# Side-chain swaps in a minibinder against a Tat pathway signal sequence protein

The target was the Tat pathway signal sequence protein from leotiomyceta, or possibly one domain of it.

Target sequence: MTTFEQHELFAAPPSAEADQAWGSLMPYGDGFINVNNSQALGLPPGIQSPEGELYDVSMFHQLHCLMRIRETLFITKFALNHTNAKKIDETLIEPSMRHIYHCFDYIRQALMCAGDLTLEWPKTEKNGRRFAVDGWGVSHQCRSWEAISDYMAQNRKQP

Starting binder sequence: MEILTEEKAVEIMKKEGVSPETIEQFRKFVRQVSPEFQDKNAGSEDYQLFLRFLLRQYLSSLLRD

Here is the predicted structure of the unmutated complex.
């Protein structure tokens, strides 16, 4: 049982310290693991390596994606403020930016709480190469969206 | 950690096998940053984060999408 609390570094704008904190979430191997019994698990072939077959753990792929989105937001803001265009007045977007940083921290905690350990395999490229993982076609055990929607409809605030 | 520069980032990308065409796109993006800012602020924290994050974007497509 973990209660979500705001974590100052993860909820902060990018900085050297914040980047270090976010980077520390990734284990050695960047979320890829060796699976010795992949055929017994019914998995398609993984990435071939000297130690066996490598698979990407979905939670770390998800964290990777969240980190890249956060970094892209910074890159875009920096570029807009430091090209030959007029500087954007941050007071016009500041309330939205504080909310966005909160959202990164909140979603990070949700991803870590869910702990999706589904194993992902490389896609087959047109030339037959199996190296990059995009996560598509991989089945997950999920709650029923229909059941969730029904629950929300049955329990909504009455007019 | 040592100061990251455009040239050092390009060296890293070459070592990791990024194509010359992609490296040229990286250079064009970096050079769109105002020359006045680059000259005066090469060691600033924000510029270092910009270069690190941009380099990371160009490297991350090698294994993950």
């Amino acid at each position: 049982m973990t209660t979500f609390e705001q974590h100052e570094l993860f909820a902060a704008p990018p900085s050297a310290e914040a980047d270090q904190a976010w980077g520390s979430l990734m284990p050695y191997g960047d979320g890829f693991i060796n699976v010795n019994n992949s055929q017994a698990l019914g998995l398609p072939p993984g990435i071939q390596s000297p130690e066996g077959e490598l698979y990407d753990v979905s939670m770390f792929h998800q964290l990777h994606c969240l980190m890249r989105i956060r970094e892209t937001l910074f890159i875009t803001k920096f570029a807009l403020n430091h090209t030959n265009a007029k500087k954007i007045d941050e007071t016009l977007i500041e309330p939205s930016m504080r909310h966005i940083y909160h959202c990164f921290d909140y979603i990070r905690q949700a991803l870590m709480c869910a702990g999706d350990l589904t194993l992902e395999w490389p896609k087959t490229e047109k030339n037959g190469r199996r190296f990059a993982v995009d996560g598509w076609g991989v089945s997950h055990q999920c709650r029923s969206w229909e059941a969730i929607s029904d629950y929300m409809a049955q329990n909504r605030k009455q007019p | 950690m040592e100061i990251l520069t455009e040239e050092k980032a390009v060296e890293i990308m070459k070592k990791e096998g990024v194509s010359p065409e992609t490296i040229e796109q990286f250079r064009k993006f970096v050079r769109q940053v105002s020359p006045e800012f680059q000259d005066k602020n090469a060691g600033s924290e924000d510029y270092q984060l910009f270069l690190r994050f941009l380099l990371r974007q160009y490297l991350s497509s090698l294994l993950r999408d």

All structures described here, and every gain, loss or lack of change in binding, were computed rather than measured.

1. For the F53Y, R56M and L62V variant, predicted binding was about the same, and the starting design was retained. On the binder's third helix, Y53 kept the old ring's contacts with target P14, D19, E71, F74 and I75 and added a hydrogen bond to D19. M56 lost arginine's salt bridges to target D19 and E71, but also its proximity to the like charge of target R68. V62 settled against target F131. Gains and losses may have cancelled.

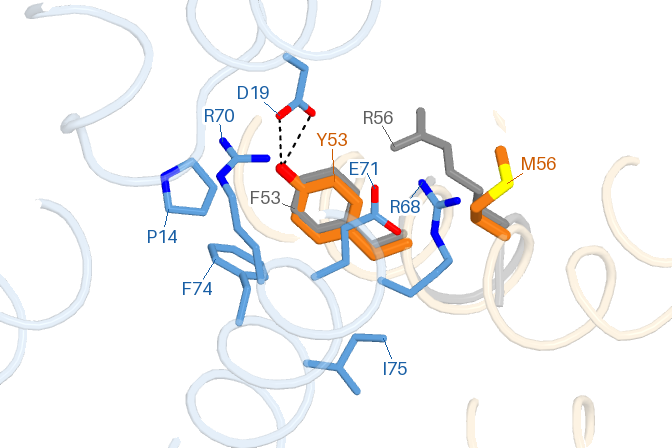
F53Y and R56M, with old side chains in gray, new ones in orange, and target residues including D19, R68 and E71 in blue. The close-ups each come from a single predicted structure, whose polar contacts are dashed; some don't hold up in repeat predictions, and the text doesn't count them.

2. With Q57N and L63I, the binder's modelled hold on the target was essentially unchanged, and neither swap was kept. In the third helix, N57 hydrogen-bonded to target R68 and T72, as glutamine had, and also to S96. I63 lay against target F32 and I47 instead of F131, and both it and binder D65 lost their backbone hydrogen bonds to target V133. New contacts, including those of binder F29 with target L92 and I93, perhaps compensated.

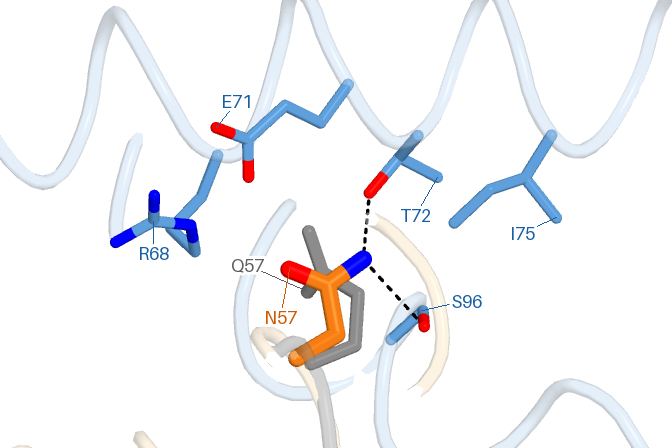
Q57N near target R68, T72 and S96, with the old binder laid onto the new pose.

3. The bottom line on F37I and R56F was poorer predicted binding, so the starting design stood. The binder's loop residue F37 had rested on target F78 and H82, while R56 had paired with target D19 and E71. The variant could not be placed reliably on the target, leaving its contacts unknown. A phenyl ring plausibly suited that charged patch poorly, but the two swaps were not separated.

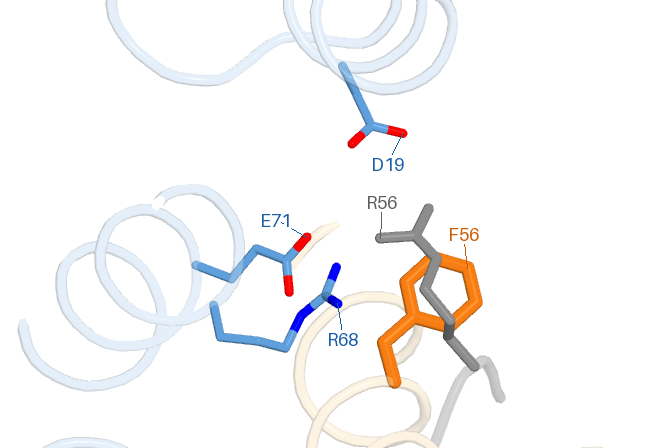
R56F with target D19, R68 and E71.

4. For the E45A, Q57K and R64H variant, the interface was predicted to bind much as before, and the swaps were dropped. A45 lost glutamate's contacts with target S15 and A16, and K57 only grazed target I75 where glutamine had made hydrogen bonds. In the binder's tail, H64 gave up salt bridges to target D30 and D56, yet hydrogen-bonded to D56 and stayed against target F32, H61 and H64. Histidine apparently filled much of arginine's role.

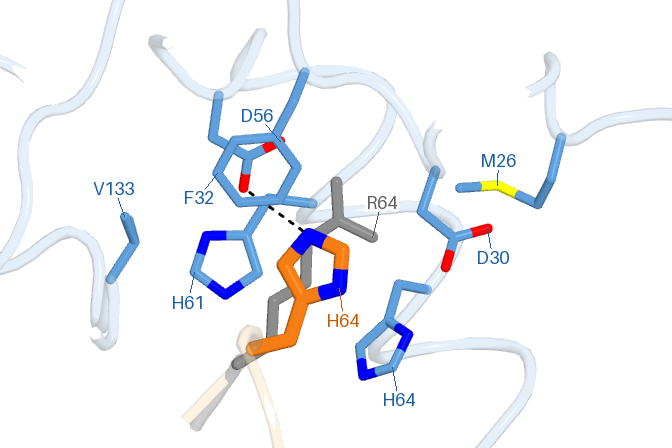
R64H among target D30, F32, D56, H61 and H64.

5. With D46E and L63I, the computed hold stayed about level, and the starting design again remained. Early in the third helix, the longer E46 left target F74, kept F78 and reached H82 with a hydrogen bond. This time I63 preserved leucine's contact with target F131 and its backbone bond to V133, while adding F32. The new contacts brought no evident net benefit.

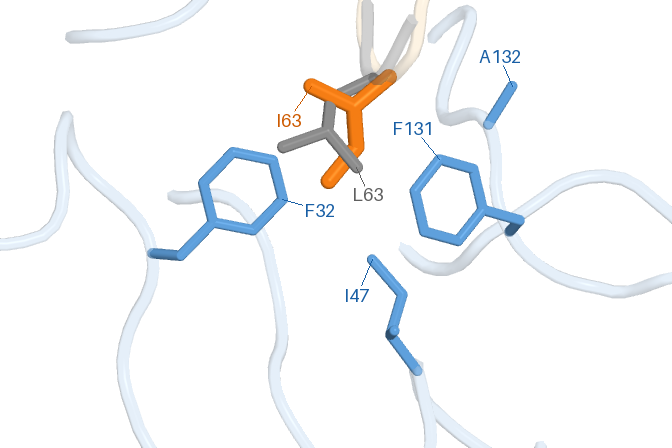
L63I beside target F32, I47, F131 and A132.

6. For Q32E and S34A, the result was improved predicted binding, and this became the best design so far. Position 32, in the binder's second helix, only brushed the target before and after. In the following loop, S34 had shared a backbone hydrogen bond with target H82, whereas A34 leaned on target F78. Binder F37 lost its packing against that ring, as did Q57 against target R68. A methyl group may have suited the aromatic surface, although neither swap was tested alone.

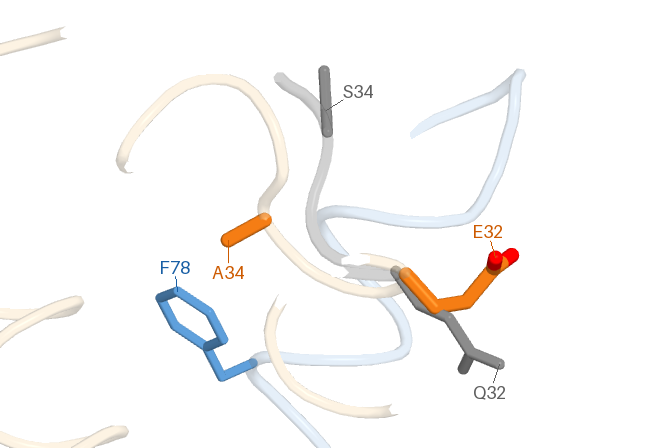
S34A and Q32E with target F78, the old binder laid onto the new pose.

7. For the Q57L and L63Y variant, the interface was predicted to bind better, and both swaps were carried forward. L57 exchanged hydrogen bonds to target T72 and the R68 backbone for packing against R68. Y63 retained contact with target F131 and the backbone bond to V133, and added packing on F32 and a hydrogen bond to D30. Isoleucine had also reached target F32 without a net gain, so the hydroxyl may have mattered, though L57 could equally have contributed.

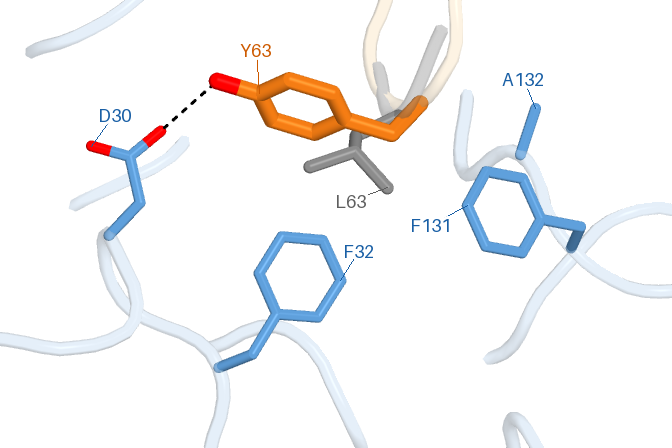
L63Y beside target D30, F32, F131 and A132.

8. With F37E and D65Y, the modelled hold tightened, giving a new best design so far. E37 scarcely reached target H82, on which phenylalanine had rested. At the binder's C terminus, D65 had by now formed a salt bridge with target K123, but sat near the like charge of target D134. Y65 lay against both and preserved the backbone's hydrogen bonds to target H61 and V133. Relief of repulsion was a plausible benefit, though it could not be separated from F37E.

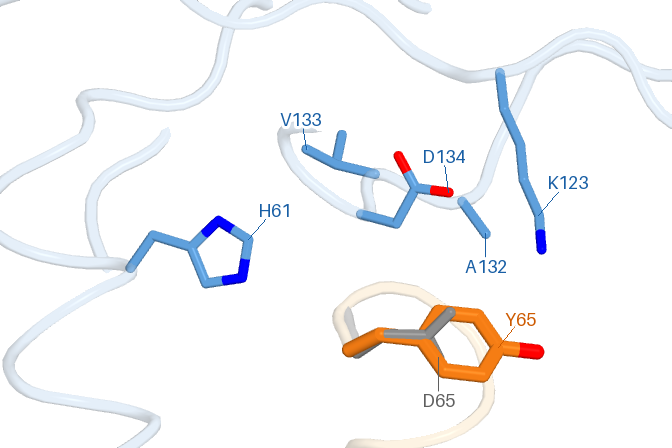
D65Y with target H61, K123, V133 and D134.

9. The bottom line on E37R, E45T and L62V was weaker predicted binding, and all were discarded. R37 lost the faint contact with target H82, T45 lost glutamate's hydrogen bond to the backbone of target A16, and V62 remained at the fringe of target F131 and A132. The same hydrogen bond had vanished in trial 4 without a net penalty, so the contacts did not readily explain the decline.

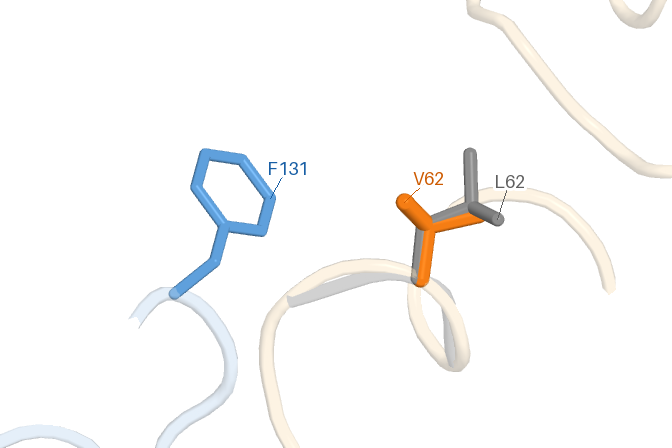
L62V next to target F131.

10. For the E37R and F53M variant, computed binding was worse, and the design from trial 8 stayed. R37 again made no lasting contact. M53 still met target E71, F74 and I75 but no longer P14 or D19, and binder D46 slipped off target F74. A flexible chain probably covered this patch less well than a ring, although E37R, common to this trial and the previous one, might also have been responsible.

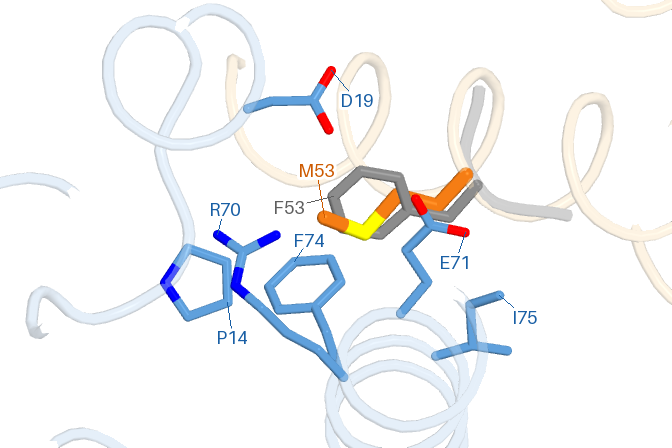
F53M among target P14, D19, E71, F74 and I75.

11. With F53W and Y65G, the predicted hold loosened greatly, and the pair was rejected. W53 kept all of phenylalanine's partners and added a hydrogen bond to target D19. G65 retained the backbone bond to target V133 but lost the bond to H61 and the packing on K123 and D134. The contacts pointed toward the bare, more flexible terminus as the cause, without excluding a cost from tryptophan's bulk.

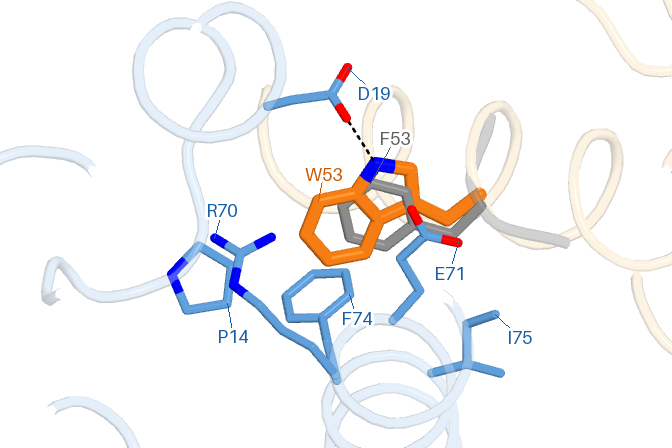
F53W among target P14, D19, E71, F74 and I75.

12. For D46P and R56F, the result was much poorer predicted binding, and neither was kept. P46 held on to target F78 but lost F74, and proline may have disturbed the start of the third helix. F56 lay against target R68 without the salt bridges to D19 and E71. Methionine had shed those bridges in trial 1 with little net effect, so their loss alone seemed insufficient; the rigid ring, the proline or both probably added to the cost.

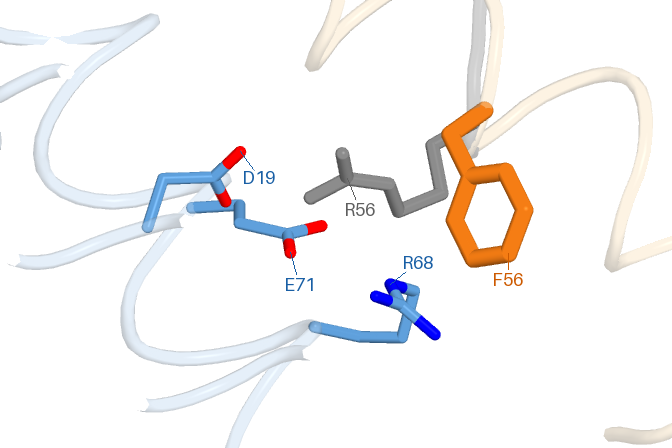
R56F beside target D19, R68 and E71.

13. For the F50H and R52K variant, the interface was expected to bind worse, leaving the best design so far unchanged. In the third helix, H50 touched target I75 and F78 just as phenylalanine had, while K52 gained a salt bridge to target D19 where arginine had made no stable contact. A polar imidazole on a hydrophobic surface may have cost more than the new ion pair returned.

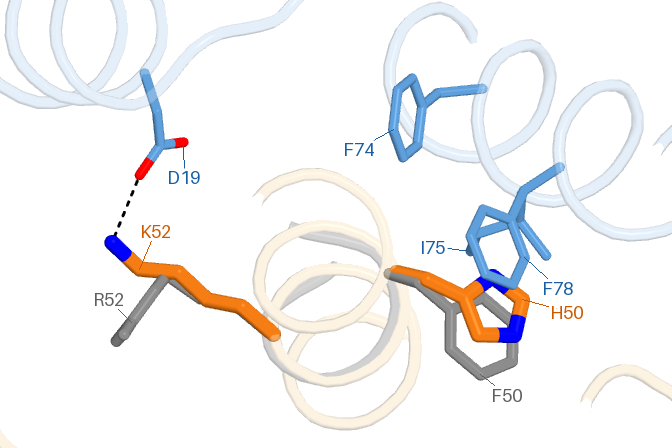
F50H and R52K with target D19, F74, I75 and F78.

14. With E37N, D46L and F53V, the computed hold weakened sharply, and the swaps were set aside. N37 lost the slight contact with target H82, and L46 kept aspartate's partners, target F74 and F78. V53, like methionine earlier, fell short of target P14 and D19. New contacts of binder L57 with target E71 and binder S60 with target R68 did not rescue the design. The pattern again suggested a preference for a ring at 53.

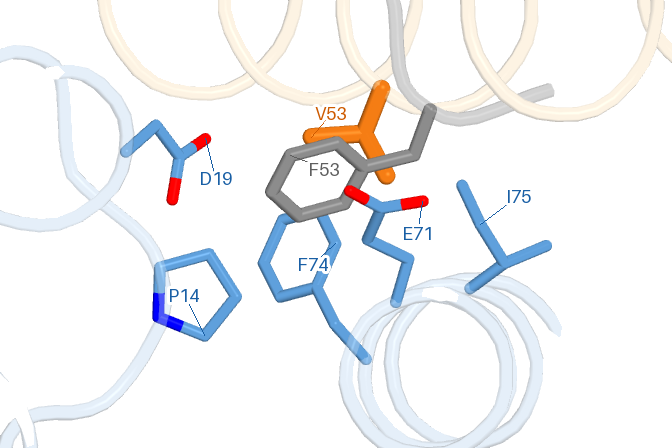
F53V among target P14, D19, E71, F74 and I75.

15. The bottom line on F50K, R56D and S60H was far poorer predicted binding, and none was adopted. No dependable bound arrangement emerged, so only the old contacts offered clues. Lysine put a charge where F50 had met hydrophobic target I75 and F78, and aspartate put an acid where R56 had paired with target D19 and E71. Histidine added bulk where S60 had skimmed target H64 and R68. Any of these could have hurt.

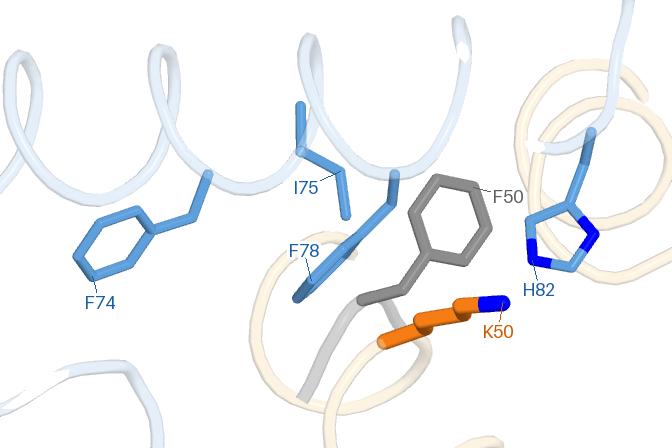
F50K with target F74, I75, F78 and H82.

16. For the A42P, F50L and L55E variant, predicted binding was better, and all three swaps were kept. L50 preserved the packing on target I75 and F78, suggesting that a nonpolar side chain sufficed without a ring. Neither loop position 42 nor helix position 55 steadily touched the target before or after, though binder E45 regained contact with target S15. The contacts did not reveal which swap produced the gain.

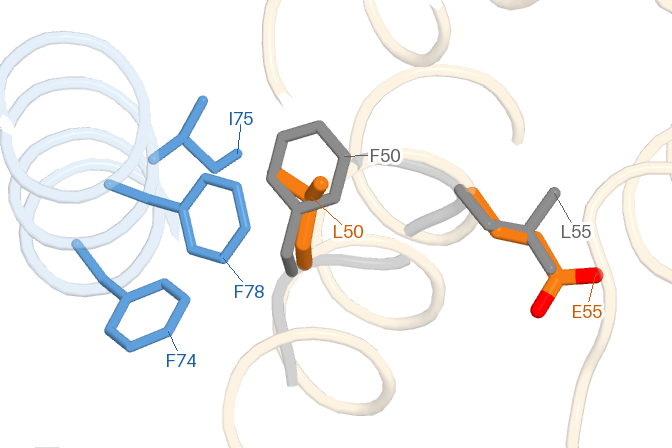
F50L and L55E with target F74, I75 and F78.

The design from trial 16 was the best overall and was predicted, with a confidently modelled interface, to bind far better than the start. It carried Q32E, S34A, F37E, A42P, F50L, L55E, Q57L, L63Y and D65Y.

Final binder sequence: MEILTEEKAVEIMKKEGVSPETIEQFRKFVREVAPEEQDKNPGSEDYQLLLRFLERLYLSSLYRY

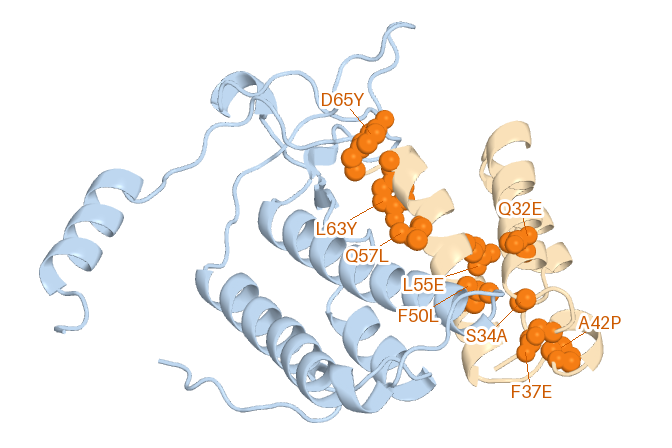
The whole final complex, with the target in pale blue, the binder in pale orange and side chains that differ from the start as orange spheres.

The predictions favored a largely nonpolar face against target F74, I75, F78 and A79, supplied by binder F29, V33, A34, L49, L50, F53 and L54. Position 50 did best with leucine or phenylalanine. Position 53 appeared to want a ring able to reach target P14, with phenylalanine retained and tyrosine tolerated. Nearby, binder R56 complemented target D19 and E71, although methionine was accepted in one combination.

At the binder's C-terminal end, the predictions favored tyrosines at 63 and 65, lying against target F32, F131 and D134 while their backbones bonded to target V133. Between them, binder R64 paired with target D30 and D56, and histidine was tolerated in its place. The choices to avoid were polar or charged residues at 50, smaller nonaromatic ones at 53, phenylalanine or aspartate at 56, arginine at 37, proline at 46, and glycine at 65 together with tryptophan at 53. Because every trial combined swaps, each of these preferences remained an inference.